# Binding a TetR/AcrR-family regulator domain with a nanobody: variant notes

The target is a C-terminal domain-containing protein of the TetR/AcrR family of transcriptional regulators, from Actinomycetes. The site sets a mixed chemical problem. Its nonpolar surface, including L36, M38, A49, M50, Y53, L62 and F63, rewards greasy side chains. Around it sit positive charges (R11, R39, K59) and negative ones (D34, E48, D57), so a charge that suits one spot can be repelled a few residues away.

Everything here is inferred from predicted structures, the binding outcomes included; nothing has been measured.

Target sequence: MPKAHNARTERRPPLNRARVLDAGIALADTEGVDALTMRRLGGTLGVEAMALYNHVDNKEDLFDGMLDRVAEEITLPDAGLPWRDYARARAVSAHTALMRHRWAAAMWTARISLGPARMRYMDGALRSLREAGFPAGLLDLTYHAIENHIVGHALQAQGFPLEAAEMTAMGEGFLRTFPTDRYPDLAAHIRHHLDHPTGDDFEFGLDLILDGLERMRAAI

The binder is a nanobody, numbered sequentially along the chain shown.

Starting binder: QVQLVESGGGLVQAGGSLRLSCAASGLDPDTEGWGWFRQAPGKEREFVAAIDDKQSIDYADSVKGRFTISRDNSKNTQYLQMNSLKPEDTAVYYCAAIDDDDDQEDDFSLYWGQGTQVTVSS

Predicted structure:
Amino acid sequence: MPKAHNARTERRPPLNRARVLDAGIALADTEGVDALTMRRLGGTLGVEAMALYNHVDNKEDLFDGMLDRVAEEITLPDAGLPWRDYARARAVSAHTALMRHRWAAAMWTARISLGPARMRYMDGALRSLREAGFPAGLLDLTYHAIENHIVGHALQAQGFPLEAAEMTAMGEGFLRTFPTDRYPDLAAHIRHHLDHPTGDDFEFGLDLILDGLERMRAAI
Amino acid sequence: QVQLVESGGGLVQAGGSLRLSCAASGLDPDTEGWGWFRQAPGKEREFVAAIDDKQSIDYADSVKGRFTISRDNSKNTQYLQMNSLKPEDTAVYYCAAIDDDDDQEDDFSLYWGQGTQVTVSS
């Protein structure tokens, strides 16, 4: 039993907050966030559960820290970019990070506590919009329109398998019992999606939003 | 209902000693682990010491060599002996315990005491 020795081996890296958070992310990525328990996390790290509380205050702190680690994966663009280029690069990077960690989007919207990486992510966007001349009201609307697209797309994708074969099986299974005669346009939509799995609908919608906001900014 | 009750806090001069106790009710005597945490005014709660069911012990660097944690399973109690106390040790000290979660398989329940004040005068 690994914990029968209950001591770190001399060659094991010291336990720290970063290692605890990264192990939590790996477990959530592999088995889903509902499978993440303090007992399983301790088992994964080869430590007794109280040792975890040396590095996280509780399970809520664990989740907040994990979200901030995901936010650290977001590449923040050069602050000198024009606002549209900044917003686009930021949105694509954020969406990529949320898609890599499929549990994160729901938790991102549900949690109020903000870590430093998430604060930098938010503050940088607000600064870019202010420097581009967005007045406060339009700035707020612009920020939320972009964030809602990022998170909303990631949340919707959360309900679907990442693997193409699983996606195809899900869609074909759905269509087998679907009342096509009653809802022919929905049936056609689903069939089109199965036949064209490489949709770029995130960037398509993002560009529509950014172009509309640029027109609104320019009209001021 | 699990309850943890700390005792033994108080005012002591720098260099002095105190012994904190934490008694549990409603907790299995073979609990997975005991610990002590502390929180100074305006600061975050910080880890102090832990002892598991196999007598493995861990201490925060700031207290190593000065503090000693122990457990007495026959009394369902843990202790923190605090020697060579410094003004920086002034805080509310919280007893903590973890045990199997009766309502969530494969997880732990974390329990906290109400806290006991330790004040170390310079």

In the starting model, binder residues F37, A50, A96, I98 and L110 all touch target M50. In CDR3, D100 forms a salt bridge with target R39 and D107 one with target K59, while F108 covers M38, R39 and A49. D52, in CDR2, lies close to target E48, a like charge.

## 1. I98L and F108W

Both replacements are in CDR3, at nonpolar positions facing the target. This variant is predicted to bind more strongly than the starting design, and becomes the best design so far.

I98 rests on target A49, M50 and Y53; L98 keeps only Y53. F108 lies on M38, R39 and A49, whereas W108 reaches L36, T37, M38, K59, L62 and F63, and its backbone hydrogen-bonds to Y53. Elsewhere, the side chain of D58 gains a hydrogen bond to the backbone of E48. A likely reason is the larger aromatic surface of tryptophan, which covers more of the nonpolar patch, though the two replacements were not separated.

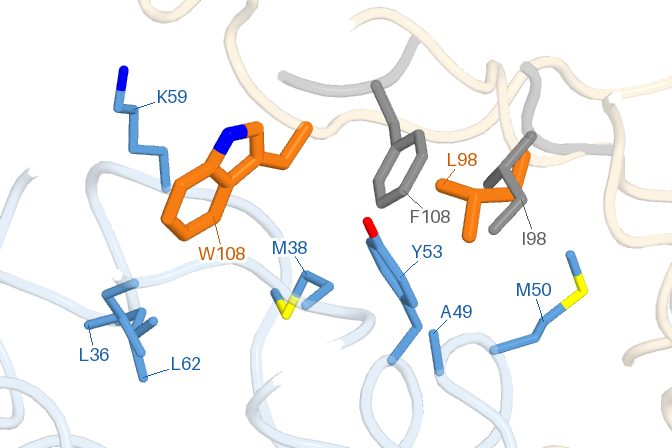
The I98L and F108W replacements, old side chains gray and new ones orange, near target residues (blue) L36, M38, A49, M50, Y53, K59 and L62. The close-ups each come from a single predicted structure, whose polar contacts are dashed; a bond that most other predictions lack is treated as absent in the text.

## 2. D58A and D106Y

One replacement is at the end of CDR2, the other in CDR3. Following them, the binder is expected to bind the target more weakly, so D58 and D106 stay.

The side chain of D58 hydrogen-bonds to the backbone of target E48 and lies against that residue. A58 keeps the contact but loses the hydrogen bond, since its methyl group cannot form one. D106 makes only slight contact with target K59, and Y106 makes none that lasts. The lost hydrogen bond probably contributes, but a share from D106Y cannot be excluded.

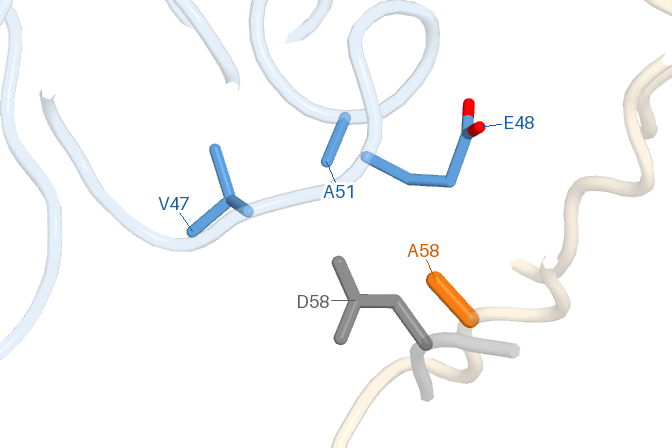
The D58A replacement near target residues V47, E48 and A51.

## 3. T31P and A96L

T31 is in CDR1 and has no steady contact with the target; A96, in CDR3, grazes target M50. Predicted binding with both replacements is far worse than that of the best design so far, which stands.

The model does not place P31 or L96 reliably against the target, so new contacts cannot be read from it. Leucine is much bulkier than alanine and may not fit beside M50, but proline also restricts the backbone in CDR1, and nothing here tells the two effects apart.

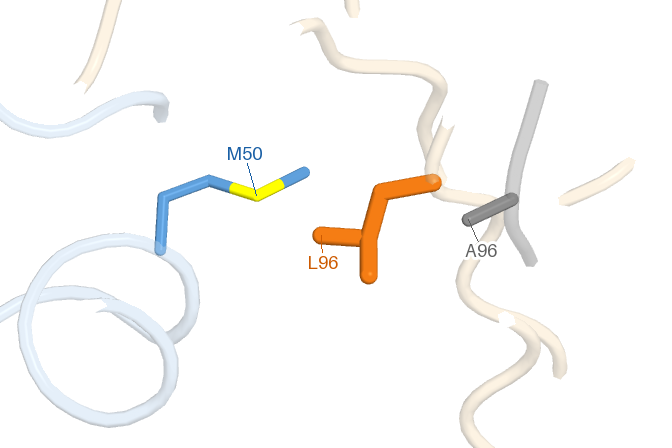
The A96L replacement near target residue M50.

## 4. K54Y and D58Q

Both replacements are in CDR2, and position 58 is tried again, this time with a longer, uncharged polar side chain. With them, the binder may well bind the target more avidly, by prediction. Both are carried forward.

Q58 keeps the side-chain hydrogen bond to the backbone of target E48 and adds contact with V47. Y54 only brushes target R39, where K54 had no steady contact. Glutamine probably helps by keeping the hydrogen bond while removing a negative charge beside acidic E48. That also fits the weaker prediction for A58, which loses the bond altogether.

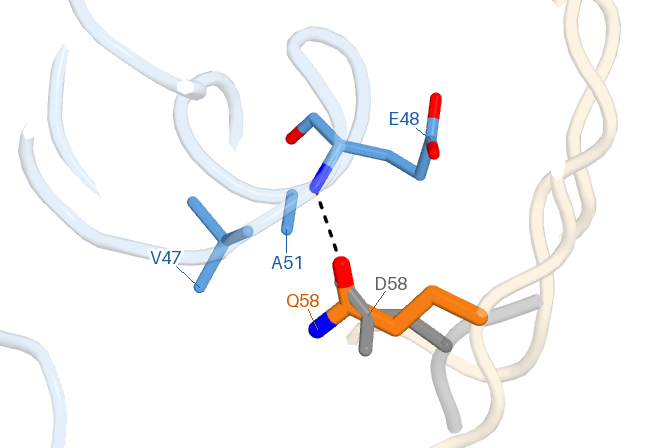
The D58Q replacement near target residues V47, E48 and A51.

## 5. E105P and D106S

These neighbors sit in CDR3, just before D107 and W108. Modelled in complex with the target, the variant is seemingly a much weaker binder, and neither replacement is kept.

Position 105 has no steady target contact before or after. S106 gains a backbone hydrogen bond to target K59, but losses follow next door: D107 gives up its backbone hydrogen bond with K59, and W108 loses both its backbone hydrogen bond to Y53 and its contact with F63. Proline's restricted backbone may disturb this stretch, although D106S could share the blame.

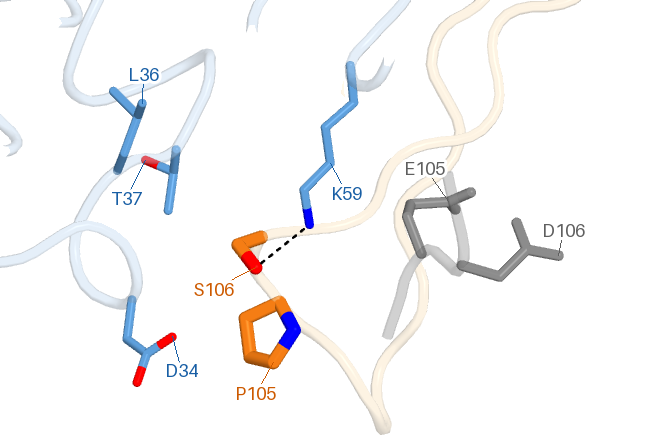
The E105P and D106S replacements near target residues D34, L36, T37 and K59.

## 6. I57T and L110I

I57, in CDR2, lightly touches target E48. L110, late in CDR3, lies on target M50 and Y53. This variant underperforms the best design so far in predicted binding, which remains unchanged.

T57 touches E48 as lightly as I57 did. I110 keeps Y53 but loses M50, while L98 picks up M50. The whole pose shifts, and D107 loses its backbone hydrogen bond with K59. Isoleucine is as greasy as leucine but differently branched, so shape rather than polarity may matter at 110. The shifted pose keeps that tentative.

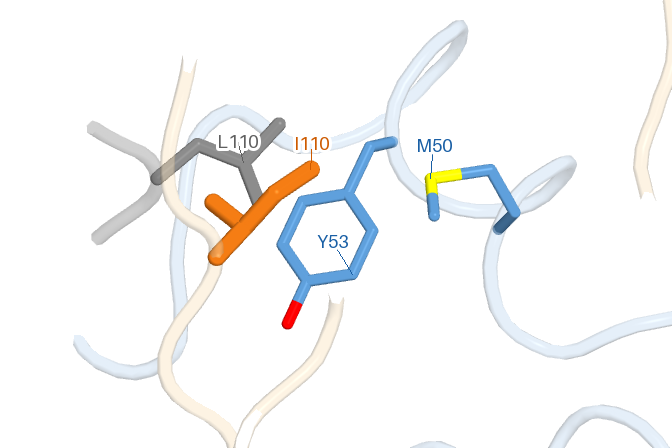
The L110I replacement near target residues M50 and Y53.

## 7. G33D and W34M

Both replacements are in CDR1, where G33 and W34 each make slight contact with target M50. This binder is predicted to bind more strongly than the best design so far, and replaces it with both changes in place.

D33 forms a salt bridge with target R39, though it also comes near E48, a like charge. M34 touches M50 about as lightly as W34 did. The backbones of T31 and L98 gain hydrogen bonds to R39. The new opposite-charge pairing is the likeliest reason, with any contribution from M34 unresolved.

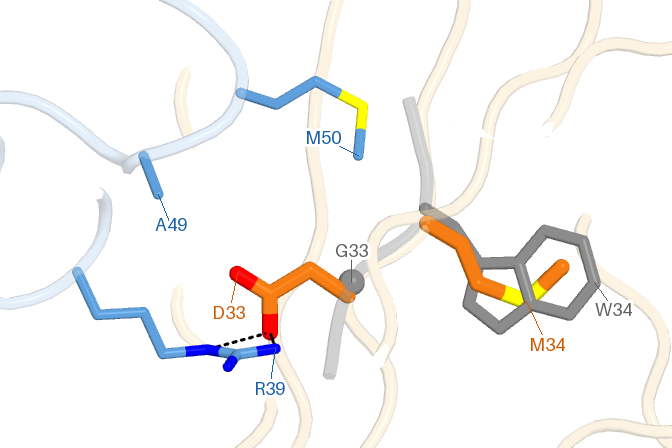
The G33D and W34M replacements near target residues R39, A49 and M50.

## 8. A50V and S56D

Both replacements are in CDR2. Following them, the binder is expected to bind the target about as strongly as before, so the best design so far is left as it is.

A50 lies on target M50; V50 keeps that contact and adds E48. S56 hydrogen-bonds to E48, while D56 instead places a like charge near it. A modest gain in nonpolar contact may offset the lost hydrogen bond and the repulsion, but the pair cannot show this directly.

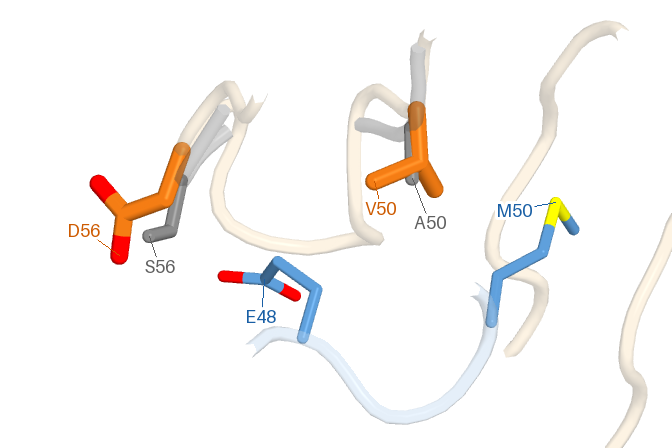
The A50V and S56D replacements near target residues E48 and M50.

## 9. M34F and L110W

M34 is in CDR1 and L110 in CDR3, and both become aromatic. Predicted binding is far worse than that of the best design so far, and neither replacement is kept.

F34 touches M50 as lightly as M34 did. W110 holds M50 and Y53 and even adds M38. Yet F47 loses its backbone hydrogen bond to N54, and L98 loses its contacts with R39, backbone hydrogen bond included. Tryptophan's bulk may push neighbors out of place: more contact at one position does not guarantee a better interface.

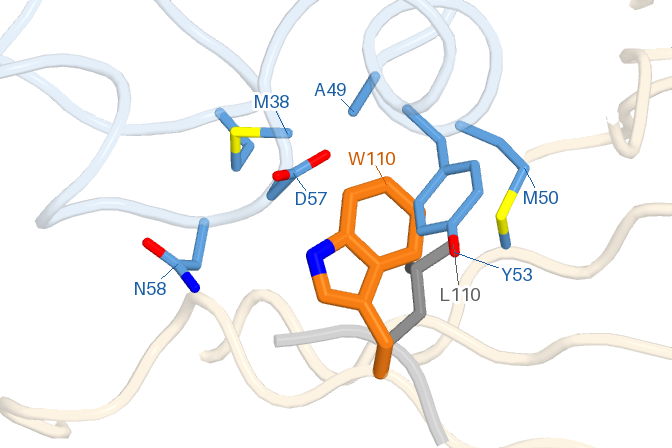
The L110W replacement near target residues M38, A49, M50, Y53, D57 and N58.

## 10. D100E and S109D

Both replacements are in CDR3. With them, the binder may well bind the target far less avidly, by prediction, so D100 and S109 stay.

D100 makes slight contact with target R39. The longer E100 lies on R39 and its side chain hydrogen-bonds to that residue's backbone. Meanwhile L98 and D99 lose their backbone hydrogen bonds to R39. D109 touches Y53 and N58 lightly, where S109 touched D57 and N58. The extra length at 100 may displace its neighbors, though the contacts do not fully explain so large a drop.

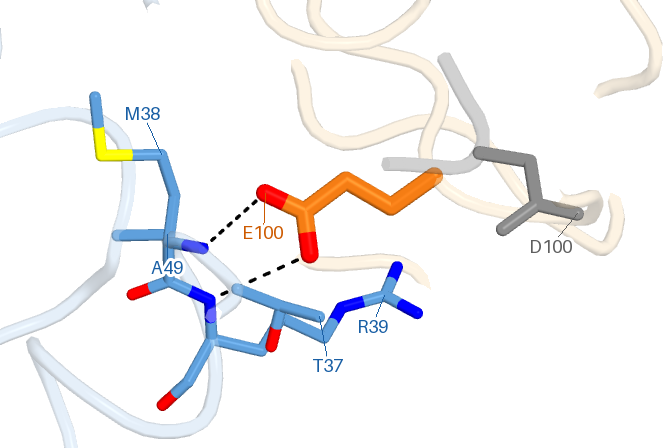
The D100E replacement near target residues T37, M38, R39 and A49.

## 11. S56K and D101L

S56 is in CDR2, facing E48; D101 is in CDR3, facing R39. Modelled with the target, this variant is seemingly a weaker binder, and the best design so far stands.

K56 gains a salt bridge with E48. D101, however, had a salt bridge with R39, side-chain hydrogen bonds to the backbones of M38 and R39, and contact with T37; L101 keeps no steady contact. L98 and D99 also lose their backbone hydrogen bonds to R39. Leucine can offer neither charge nor hydrogen bonds, which probably outweighs the gain at 56.

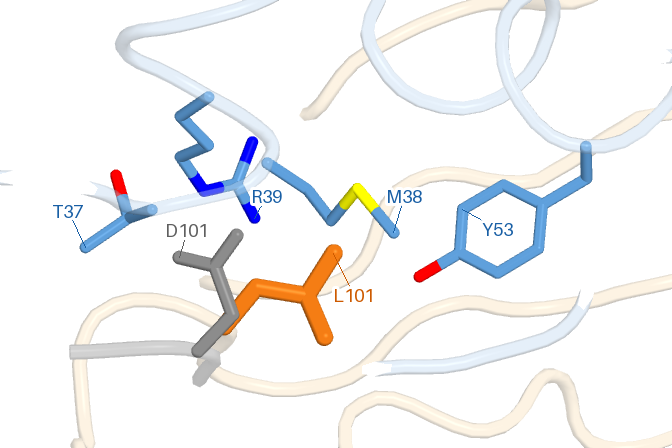
The D101L replacement near target residues T37, M38, R39 and Y53.

## 12. D33E and L110I

D33E lengthens an acidic side chain in CDR1, and L110I returns to a replacement seen earlier. This variant falls far short of the best design so far in predicted binding, and is not adopted.

E33 loses the salt bridge with R39, stays near E48, and instead contacts M50 and hydrogen-bonds to its backbone. I110 again keeps Y53 but not M50. The backbones of T31 and L98 lose their hydrogen bonds to R39. Losing the opposite-charge partner while keeping the like-charge neighbor is a plausible cause, with L110I possibly adding to it.

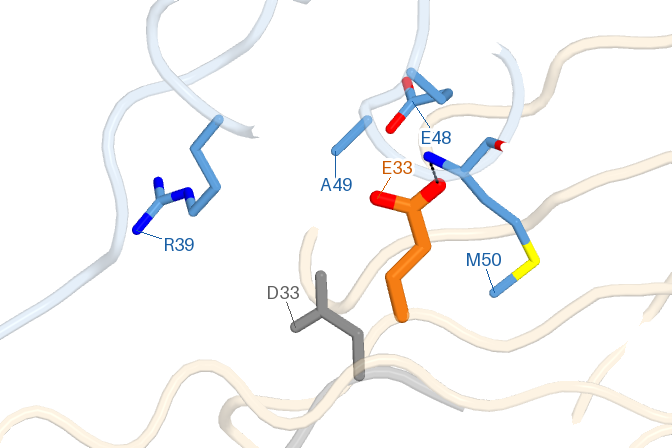
The D33E replacement near target residues R39, E48, A49 and M50.

## 13. Q104H and D106Q

Both replacements are in CDR3. This binder is predicted to bind more weakly than the best design so far, so Q104 and D106 remain.

Q104 hydrogen-bonds through its side chain to the backbones of D34 and L36, and through its own backbone to K59. H104 keeps only a light touch on K59. Q106 grazes K59 just as D106 did. D100 gains a salt bridge with R39, but L98 and D99 lose their backbone hydrogen bonds there. The lost polar contacts at 104 are the likelier reason.

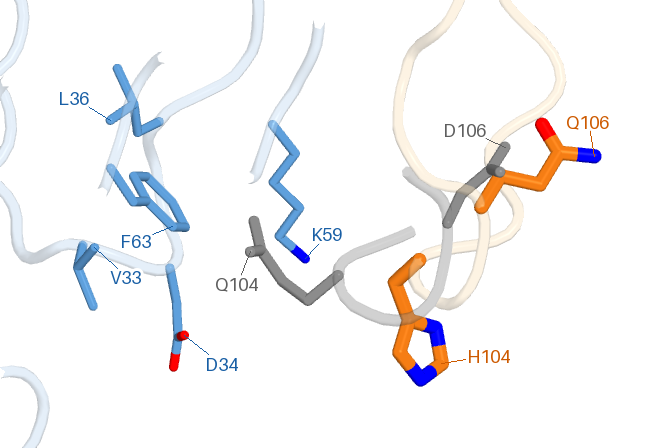
The Q104H and D106Q replacements near target residues V33, D34, L36, K59 and F63.

## 14. D101N and S109R

Position 101 is tested again, now with a neutral side chain of similar size, alongside a positive charge at 109. Following these replacements, the binder is expected to bind the target much more weakly, and D101 and S109 stay.

N101 loses every steady contact that D101 had, including the salt bridge with R39. R109 touches D57 and N58 as lightly as S109 did. D100 gains a salt bridge with R39, while T31 and L98 lose their backbone hydrogen bonds to it. The missing negative charge at 101 probably matters, as it may have for L101.

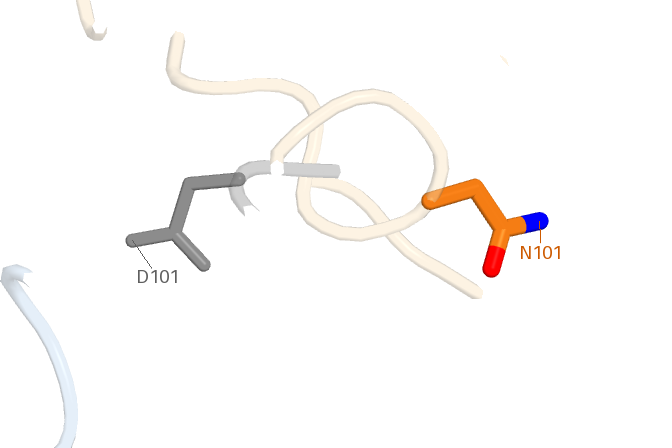
The D101N replacement, with no target residue close enough to be drawn.

## 15. G35E and D100H

G35 is in CDR1, lightly touching M50; D100 is in CDR3, lightly touching R39. Predicted binding is far worse than that of the best design so far, which is unchanged.

Neither E35 nor H100 is placed reliably, so their contacts say little. A large, charged side chain where glycine had none is a poor match for nonpolar M50 and may be the cause, but D100H also puts a side chain that can carry positive charge near R39.

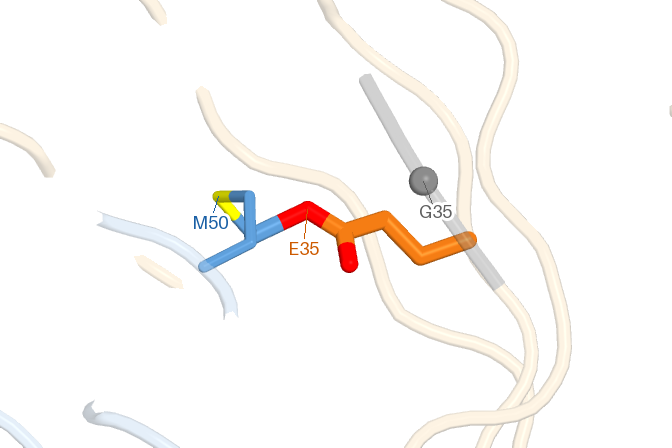
The G35E replacement near target residue M50.

## The final design

The best design overall is the one reached with G33D and W34M. It carries I98L, F108W, K54Y, D58Q, G33D and W34M, and is predicted to bind far more strongly than the starting binder.

Final binder: QVQLVESGGGLVQAGGSLRLSCAASGLDPDTEDMGWFRQAPGKEREFVAAIDDYQSIQYADSVKGRFTISRDNSKNTQYLQMNSLKPEDTAVYYCAALDDDDDQEDDWSLYWGQGTQVTVSS

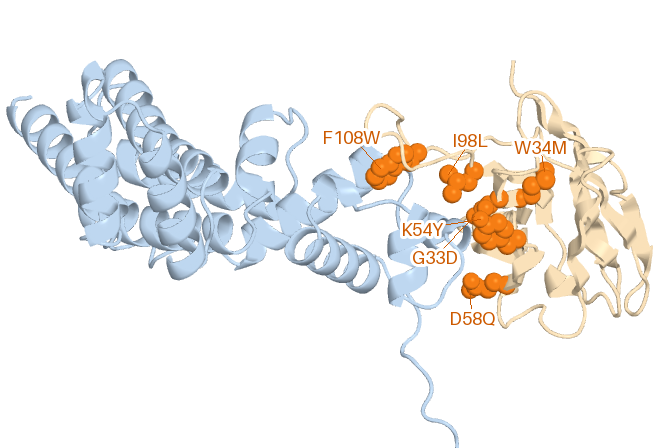
The whole final complex, target pale blue and binder pale orange, with the side chains that differ from the start as orange spheres.

## What this target wants from a binder

The predictions favor a nonpolar core ringed by well-placed polar groups. W108 spreads over T37, M38, K59 and F63, and L110 sits on M50 and Y53. Isoleucine and tryptophan at 110 both accompany weaker predictions, though always with a second replacement.

Target R39 wants negative charge at the right distance: D33 and D101 both pair with it. Glutamate at 33, and leucine or asparagine at 101, lose that pairing in variants predicted to be weaker. The backbones of T31, L98 and D99 also hydrogen-bond to R39, and losing some of these bonds is a recurring feature of the weaker variants.

Near E48, a neutral side chain that can hydrogen-bond suits position 58, where glutamine looks better than alanine. Q104 should keep its polar reach to D34 and L36. Positions 50 and 56 seem more forgiving, since valine and aspartate together change little.

The predictions advise against bulk or charge at small positions such as A96 and G35, proline near the tip of CDR3, and changes at D100, D106 or S109. Each of these warnings comes from paired replacements, so it is a caution rather than a rule.